Exploring a nanobody's interface with an SseB-like protein

The target is a type III secretion system SseB-like protein from unclassified Oscillospiraceae.

Target sequence: MKQTEQEIFNTLHIKLPVSDFQNHDTPEKFIELFNNLMIRMSEGGLAPMPLMNFTVVTLDLSGQGAEDEYPDVCRSDLFVKVEDELGNKWFPLFSERAEISEDLRNSNVVKEVPIREIIYAGYFEKDVQGVVINPNSQCFSLHKEYLKLMVGQEDMYGEAWKDCLRMADDEEG

Starting nanobody, numbered sequentially rather than by an antibody scheme: QVQLVESGGGLVQAEGSLRLSCLVSGDIKASSILGWYRQAPGKQREFVARILFVVYTEYADSVRGRFTISKDNSKKTLYLQMGSLQPEDTAVYYCRLLEFREYWGQGTQVTVSS

Predicted complex (target, then binder):
């Protein structure tokens, strides 16, 4: 399956930084990951999202399926949730369609949705713990405490985390 | 997998100071969120302070300016320096580590006498 432009950017700015942090557990790598995710949000980056399984009645007048009636605007109440082994729920952030399990792709309509909407849903939805990046591979969790820093404060956040990193280096020296 | 052990609680006079410690047994990642919560008798557990990233800190309004959270990575220890203590700070204080899962210590009692 050929990657889309959005999936290429998500690989560069999400999947690879997550891998880099997981292989080199350092503050600098975590901050790079967080910064890259913030950049994707601020530039309107899209990610594939399986939507809740509704029966959509469509007429096939051309020999292929008609477009479903799901809105282009993301509605977080339609986002599929995934569960961890403790029963906690998460909104998945898939960097590309290939990260979505074959079963879920076959059973659900997949739409490209703004990453911002996934992050906001993870923060505001009461019955989820946050967002999990690529739950079937990397499985990297962003709890609401981190999502709080991303919601509505992207510019301010860039300055705050730089100060925190500099202070830690000075104090540990 | 991860265990948290609090210490440093006790009885102190109002306006006094205490330093709580939380020893973490296990791996702490840079993405880990470390924090302190407290629970007074008959009340819900409430947020006190947390560290995100390396040193980014947040405090409850009721303790801002009086309490300082910090950590020593080499000792795998989270600290809460509590100053200007008041009777309303009386509670069991809990250490929390958050990654994919949430881990809690068993708590340490802080009692502030008037």
């Amino acid at each position: 399956m050929k990657q889309t432009e959005q999936e290429i950017f998500n690989t560069l700015h999400i999947k690879l930084p997550v891998s880099d942090f997981q292989n080199h557990d350092t503050p600098e790598k975590f901050i790079e990951l967080f910064n890259n995710l913030m950049i994707r949000m601020s530039e309107g980056g899209l990610a594939p999202m399986p939507l809740m399984n509704f029966t959509v009645v469509t007429l096939d007048l051309s020999g292929q399926g008609a477009e479903d009636e799901y809105p282009d605007v993301c509605r977080s109440d339609l986002f599929v949730k995934v569960e961890d082994e403790l029963g906690n729920k998460w909104f998945p952030l898939f960097s590309e369609r290939a990260e979505i399990s074959e079963d879920l792709r076959n059973s659900n309509v997949v739409k490209e949705v703004p990453i911002r909407e996934i992050i906001y849903a993870g923060y505001f939805e009461k019955d989820v713990q946050g967002v999990v990046i690529n739950p079937n591979s990397q499985c990297f969790s962003l709890h609401k405490e981190y999502l709080k820093l991303m919601v509505g404060q992207e510019d301010m956040y860039g300055e705050a985390w730089k100060d925190c990193l500099r202070m830690a280096d000075d104090e540990e020296g | 997998q991860v265990q948290l052990v609090e210490s440093g609680g006790g009885l102190v006079q109002a306006e006094g100071s205490l330093r709580l410690s939380c020893l973490v047994s296990g791996d702490i990642k840079a993405s880990s969120i470390l924090g302190w919560y407290r629970q007074a008798p008959g009340k819900q557990r409430e947020f006190v302070a947390r560290i995100l990233f390396v040193v980014y800190t947040e405090y409850a309004d009721s303790v801002r300016g009086r309490f300082t959270i910090s950590k020593d990575n080499s000792k795998k220890t989270l600290y809460l320096q509590m100053g200007s203590l008041q009777p309303e700070d009386t509670a069991v204080y809990y250490c929390r580590l958050l990654e994919f899962r949430e881990y809690w210590g068993q708590g340490t009692q802080v009692t502030v006498s008037s």

However plausible they seem, the structures and binding effects described here are computed predictions, not measurements.

What happens with glycine in place of Arg101, a nanobody CDR3 residue that forms a salt bridge with the target's Glu85? Predicted affinity is lower than for the starting design, which remains the template, the best design so far. The mutant has no reliable modelled position on the target. Glycine removes the charged side chain and loosens the backbone, and either could be costly.

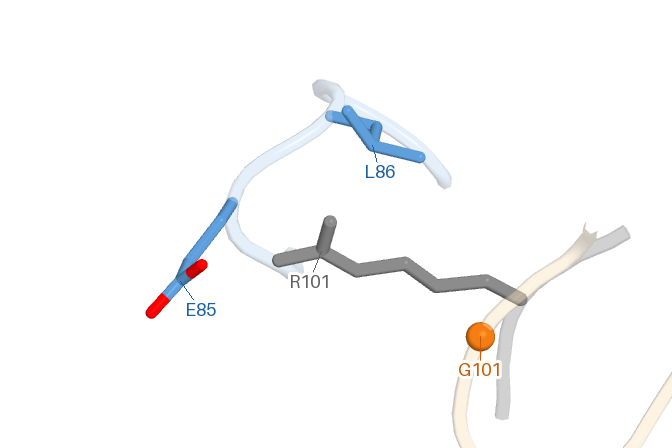
Glycine in place of Arg101, with the old side chain gray, the new residue orange, and target Glu85 and Leu86 blue. These views use one predicted model apiece and draw its polar contacts as dashes; the text follows the consensus of the predictions, so the two can differ.

How does lysine in place of Arg101 fare, offering target Glu85 a different positive partner? The modelled interaction gets weaker, and no dependable arrangement of the complex emerges. Positive charge alone is apparently not enough here, so the shape or hydrogen-bonding geometry of the side chain may matter.

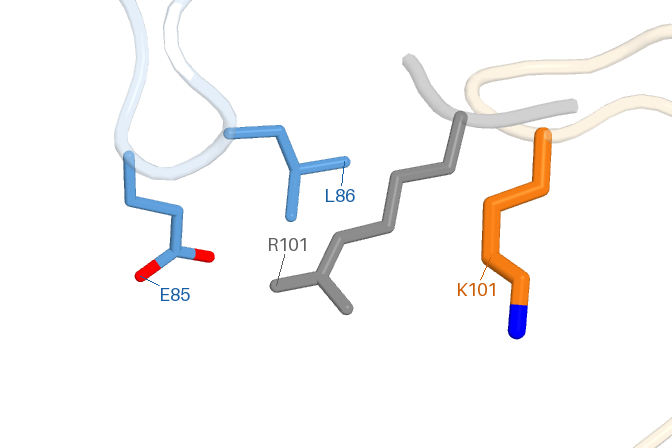
Lysine in place of Arg101, shown with target Glu85 and Leu86.

What about isoleucine in place of Val54 together with histidine in place of Leu98? The CDR2 valine rests against target Pro27 and Ala168, and the CDR3 leucine against target His143. The modelled interface deteriorates, leaving the new contacts uncertain. One swap adds bulk and the other polarity, but this mutant cannot separate their effects.

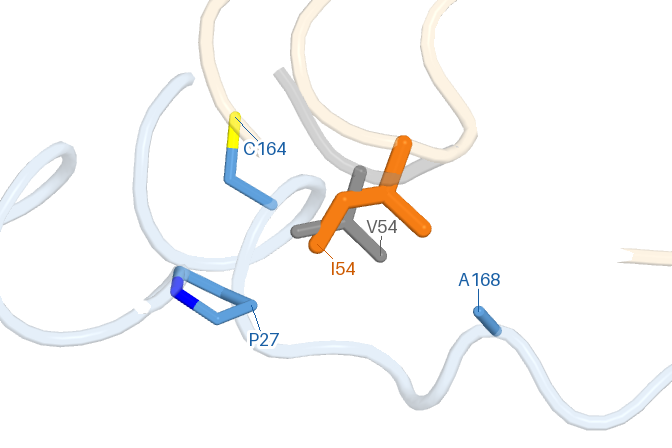
Isoleucine in place of Val54, with target Pro27, Cys164 and Ala168.

Arg96 in CDR3 makes a salt bridge with target Glu145, so what follows from tyrosine in place of Arg96? Predicted affinity is lower, and the nanobody cannot be placed with confidence. A neutral ring cannot reproduce the ion pair, which suggests that positive charge is useful beside this glutamate.

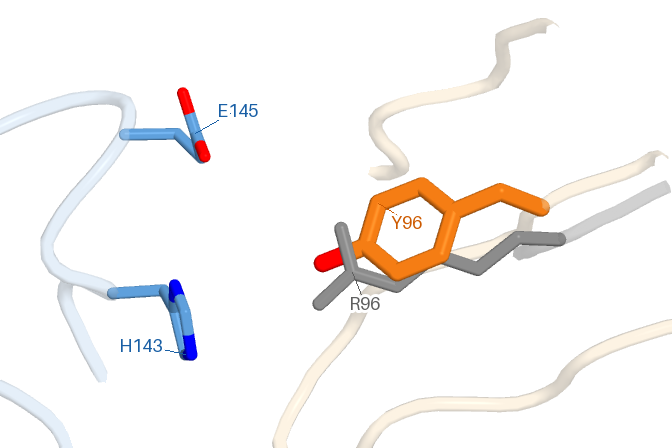
Tyrosine in place of Arg96, alongside target His143 and Glu145.

What does histidine in place of Leu98 do on its own, where the leucine lies against target His143? The modelled interaction gets weaker, so this swap is unfavorable even with Val54 intact. There is no trustworthy geometry to inspect, but a flat, polar ring may fit this spot less well than a branched hydrocarbon.

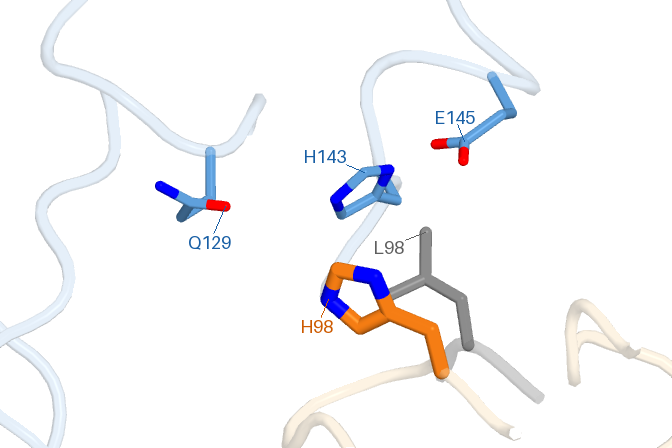
Histidine in place of Leu98, with target Gln129, His143 and Glu145.

How does CDR2 respond to histidine in place of Phe53 and arginine in place of Tyr56? The phenylalanine sits among target Phe30, Ile31, Phe34 and Tyr146, with a backbone hydrogen bond to Tyr146, while Tyr56 touches target Leu149. Predicted affinity is lower, and the binding arrangement is unresolved. Both swaps bring greater polarity to hydrophobic surfaces, a plausible cost that cannot be assigned to either alone.

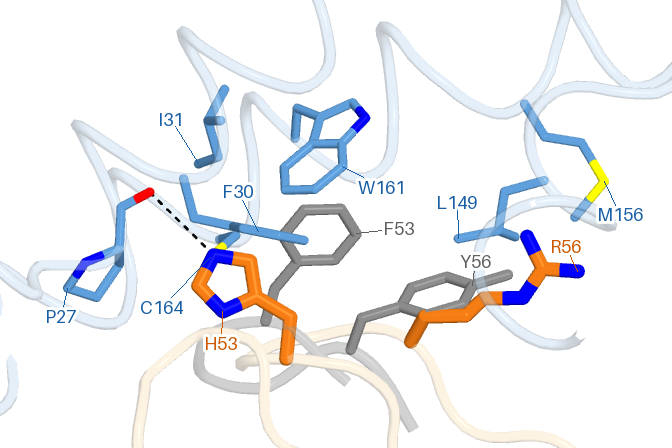
Histidine in place of Phe53 and arginine in place of Tyr56, with target residues including Phe30, Ile31 and Leu149.

And arginine in place of Phe53 alone, facing that same cluster of target side chains? The modelled interface deteriorates, with no convincing placement for the mutant. The likely difficulty is that a charged group gives up favorable contact with water on entering an oily patch and gets little in return.

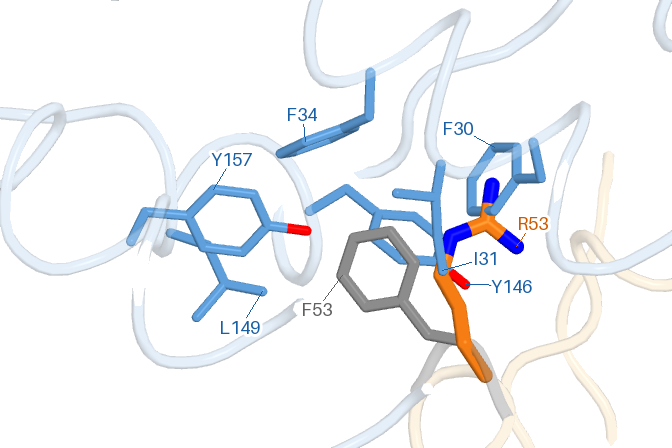
Arginine in place of Phe53, laid onto the template's pose, with target residues including Phe30, Ile31, Phe34 and Tyr146.

What comes of histidine in place of Arg101, the salt-bridge partner of target Glu85? Predicted affinity is much higher, and this mutant becomes the template. His101 hydrogen-bonds to Glu85 and nestles against target Asp84 and Leu86. Neighboring Phe100 gains contact with target Ser141 and a backbone hydrogen bond to target His143, although Val54 loses touch with target Ala168. A compact polar ring seems to combine packing and hydrogen bonding in a way that seats CDR3 better than arginine, lysine or glycine does.

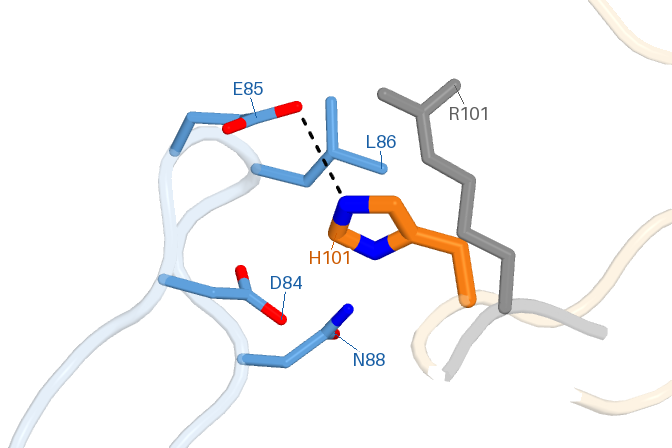
Histidine in place of Arg101, with target Asp84, Glu85, Leu86 and Asn88.

On this template, what is the effect of tyrosine in place of Leu98, beside target His143? The modelled interaction gets much weaker, and the complex is too uncertain for its contacts to be read. Since histidine and tyrosine both lose to leucine, this position may prefer an aliphatic side chain to a rigid ring with polar atoms.

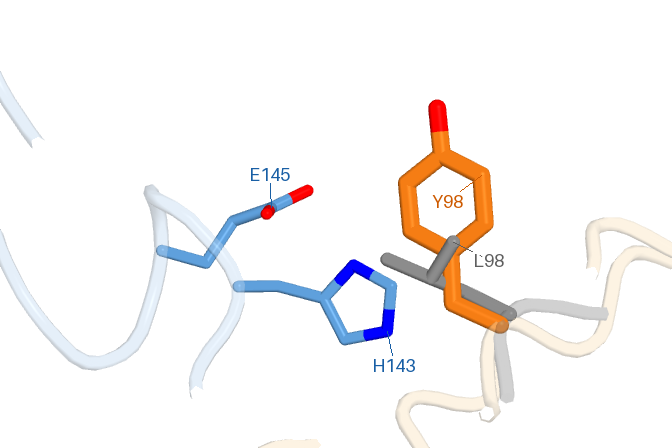
Tyrosine in place of Leu98, shown with target His143 and Glu145.

What about methionine in place of Leu52, a CDR2 residue that touches target Tyr146 and Leu149 in the current template? The modelled interface improves, and the swap is carried forward. Met52 lies against target Glu145 and Tyr146, while Phe53 gives up a contact with target Cys164. The contacts alone do not explain the gain, though an unbranched, flexible hydrophobic chain may adapt more easily to this helix.

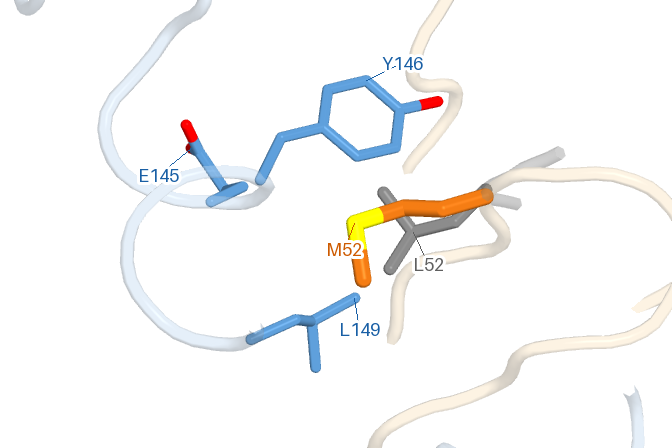
Methionine in place of Leu52, with target Glu145, Tyr146 and Leu149.

Where do aspartate in place of Val55 and glutamine in place of Glu99 lead? Val55 in CDR2 now has no consistent target contact, and Glu99 in CDR3 makes a backbone hydrogen bond to target His143. Predicted affinity is higher, and both swaps join the template. Asp55 likewise finds no lasting partner, and Gln99 keeps the same bond, so the contacts offer no explanation. Moving a negative charge from CDR3 to CDR2 might help, but neither swap can be credited separately.

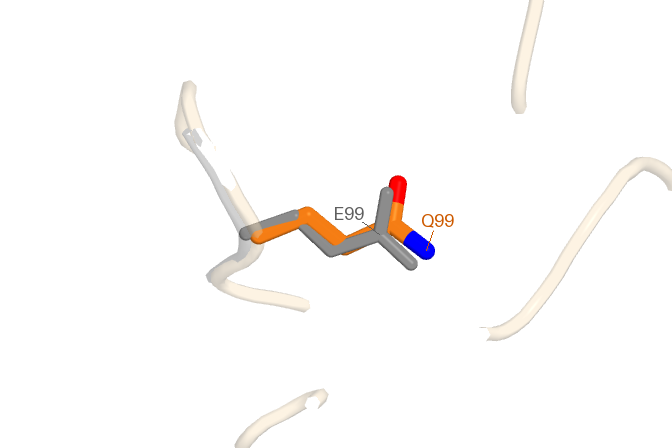
Glutamine in place of Glu99, with no target residue near enough to be drawn.

How does proline in place of Val54 play out, given that the valine leans on target Pro27? The modelled interface deteriorates sharply. Pro54 makes no persistent contact, and its neighbor Phe53 loses target Phe34 and Leu149 while gaining Pro27 and a backbone hydrogen bond to Tyr146. In CDR1, Ala30 loses target Phe21. Proline's constrained backbone probably reshapes CDR2 and shifts Phe53 within the hydrophobic patch.

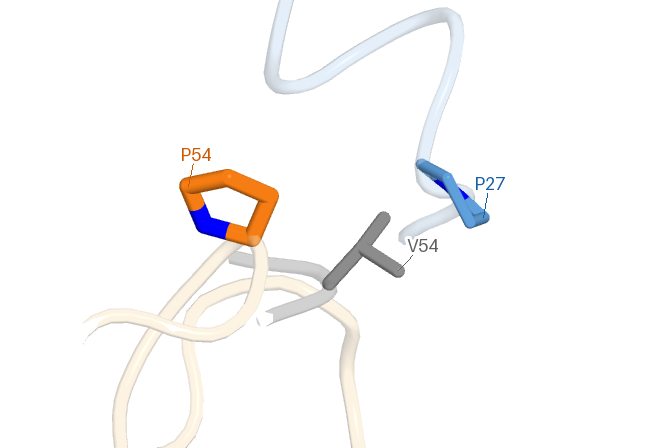
Proline in place of Val54, shown with target Pro27.

What happens with glycine in place of His101, whose ring meets target Asp84 and Leu86 and which hydrogen-bonds to Glu85? Predicted affinity is far lower. Gly101 only grazes Asp84 and Leu86. Phe100 picks up target Val132 but loses Ser141 and its backbone bond to His143, the very contacts that arrived with histidine. This supports the idea that His101 both engages the target and positions its neighbor.

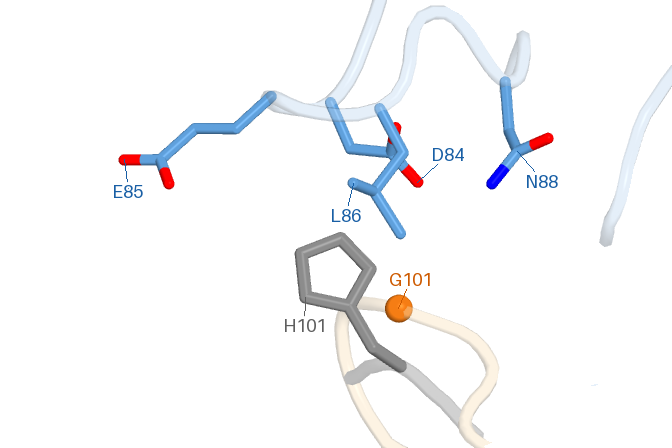
Glycine in place of His101, with target Asp84, Glu85, Leu86 and Asn88.

Gln99 meets target His143 through a backbone hydrogen bond, so what should we expect from tyrosine in place of Gln99? The modelled interaction gets much weaker. Tyr99 retains that bond, and the contacts leave the loss unexplained. Perhaps the bulky ring changes the loop's preferred shape in a way that glutamate and glutamine do not.

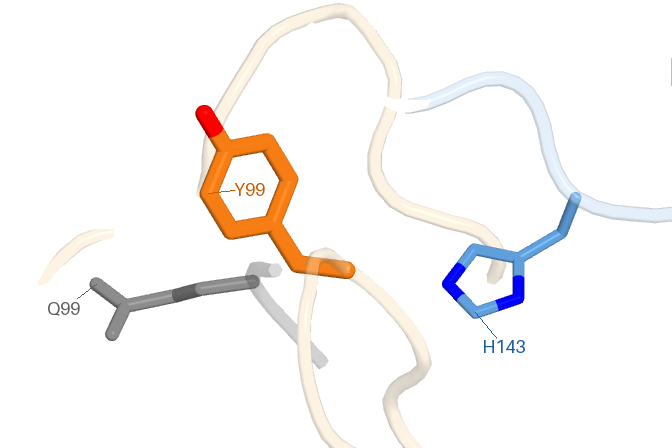
Tyrosine in place of Gln99, alongside target His143.

What results from glycine in place of Ser32 combined with alanine in place of Phe100? The CDR1 serine just brushes target Tyr146, whereas the CDR3 phenylalanine contacts target Asp84, Trp90, Cys139 and Ser141 and makes a backbone hydrogen bond to His143. The modelled interface deteriorates greatly. Gly32 still skims Tyr146, but Ala100 keeps only a faint contact with His143, and His101 loses its contact with Asp84 and its bond to Glu85. Removing the large ring is the likelier cause, although the paired swaps leave that unproven.

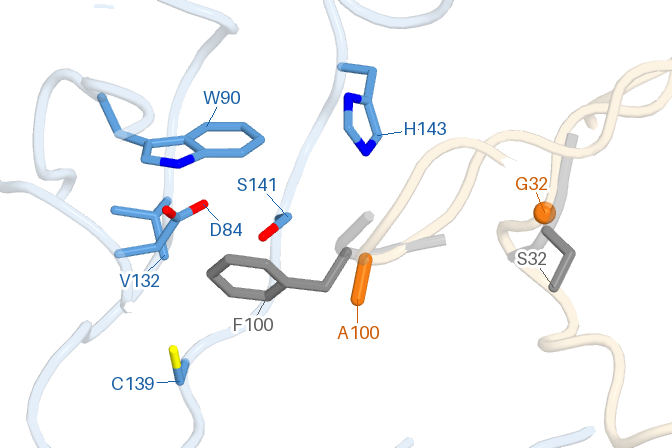
Alanine in place of Phe100 and glycine in place of Ser32, with target residues including Asp84, Trp90, Cys139, Ser141 and His143.

How about methionine in place of Val54, which touches target Pro27, plus tyrosine in place of His101, which engages target Asp84, Glu85 and Leu86? Predicted affinity is much lower, and no well-defined complex emerges. Tyrosine may be too long to reproduce histidine's fit, or methionine may disturb CDR2, and we cannot tell which matters more.

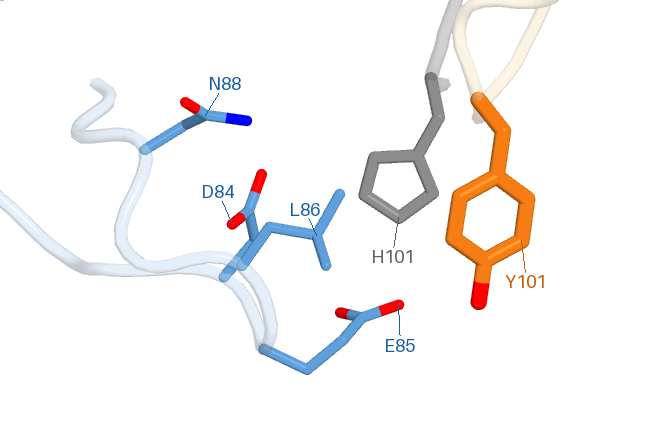
Tyrosine in place of His101, laid onto the template's pose, with target Asp84, Glu85, Leu86 and Asn88.

What do tyrosine in place of Met52 and isoleucine in place of Phe53 do together? In the template, Met52 lies along target Glu145, Tyr146 and Leu149, and Phe53 meets target Phe30, Ile31, Phe34, Tyr146 and Leu149. The modelled interaction gets far weaker, and where the mutant would sit is unclear. The pair still supplies an aromatic and an aliphatic side chain, so their shape and placement probably matter, though neither swap is tested alone.

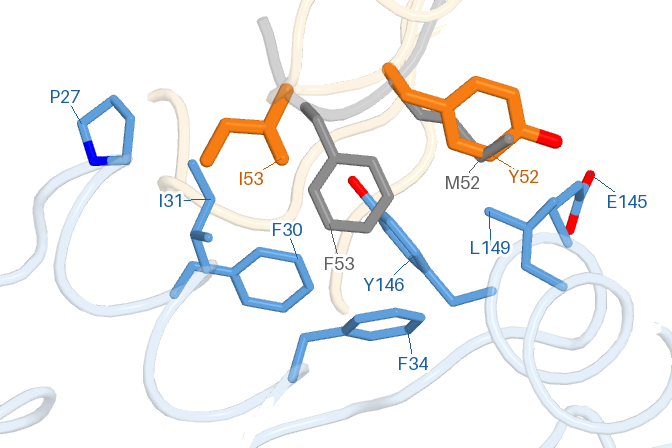
Tyrosine in place of Met52 and isoleucine in place of Phe53, with target residues including Phe30, Phe34, Glu145, Tyr146 and Leu149.

The best design overall carries methionine in place of Leu52, aspartate in place of Val55, glutamine in place of Glu99 and histidine in place of Arg101. Its predicted affinity is much higher than that of the starting nanobody, and its interface is modelled with confidence.

Final sequence: QVQLVESGGGLVQAEGSLRLSCLVSGDIKASSILGWYRQAPGKQREFVARIMFVDYTEYADSVRGRFTISKDNSKKTLYLQMGSLQPEDTAVYYCRLLQFHEYWGQGTQVTVSS

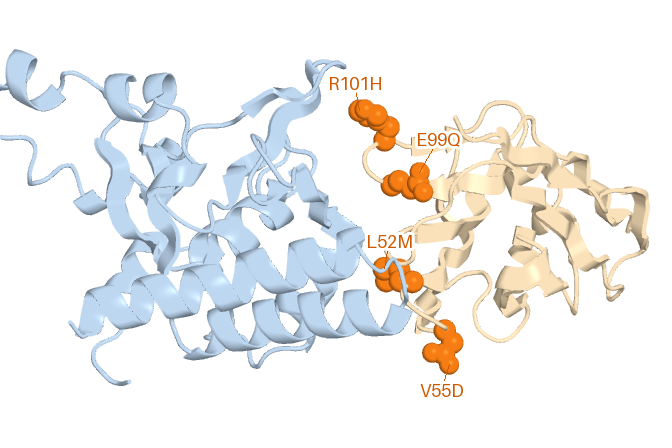
The whole final complex, with the target pale blue, the nanobody pale orange, and side chains that differ from the start as orange spheres.

What, then, does this target want from a binder? In CDR3, the predictions favor histidine at 101, a compact hydrogen-bonding ring against target Asp84, Glu85 and Leu86. They also favor positive arginine at 96 for target Glu145, aliphatic leucine at 98 beside target His143, and probably a large aromatic side chain at 100 over the target strands bearing Trp90, Cys139 and Ser141. Glutamine at 99 is favored together with aspartate at 55 in CDR2, for reasons the contacts do not reveal.

Against the target's helices, the predictions favor hydrophobic CDR2 side chains: flexible methionine at 52, phenylalanine at 53 in the patch around target Phe30, Phe34 and Tyr146, and valine at 54 beside target Pro27. The nanobody's Lys29, Ala30, Ser31, Ile33, Arg50 and Tyr56 also line the modelled interface, but none is varied on its own, so their preferences remain open.

The predictions argue against charge at binder position 53, proline at 54, tyrosine at 96 or 99, polar rings at 98, and glycine or lysine at 101. Near target Glu85, they appear to reward a close fit more than an opposite charge.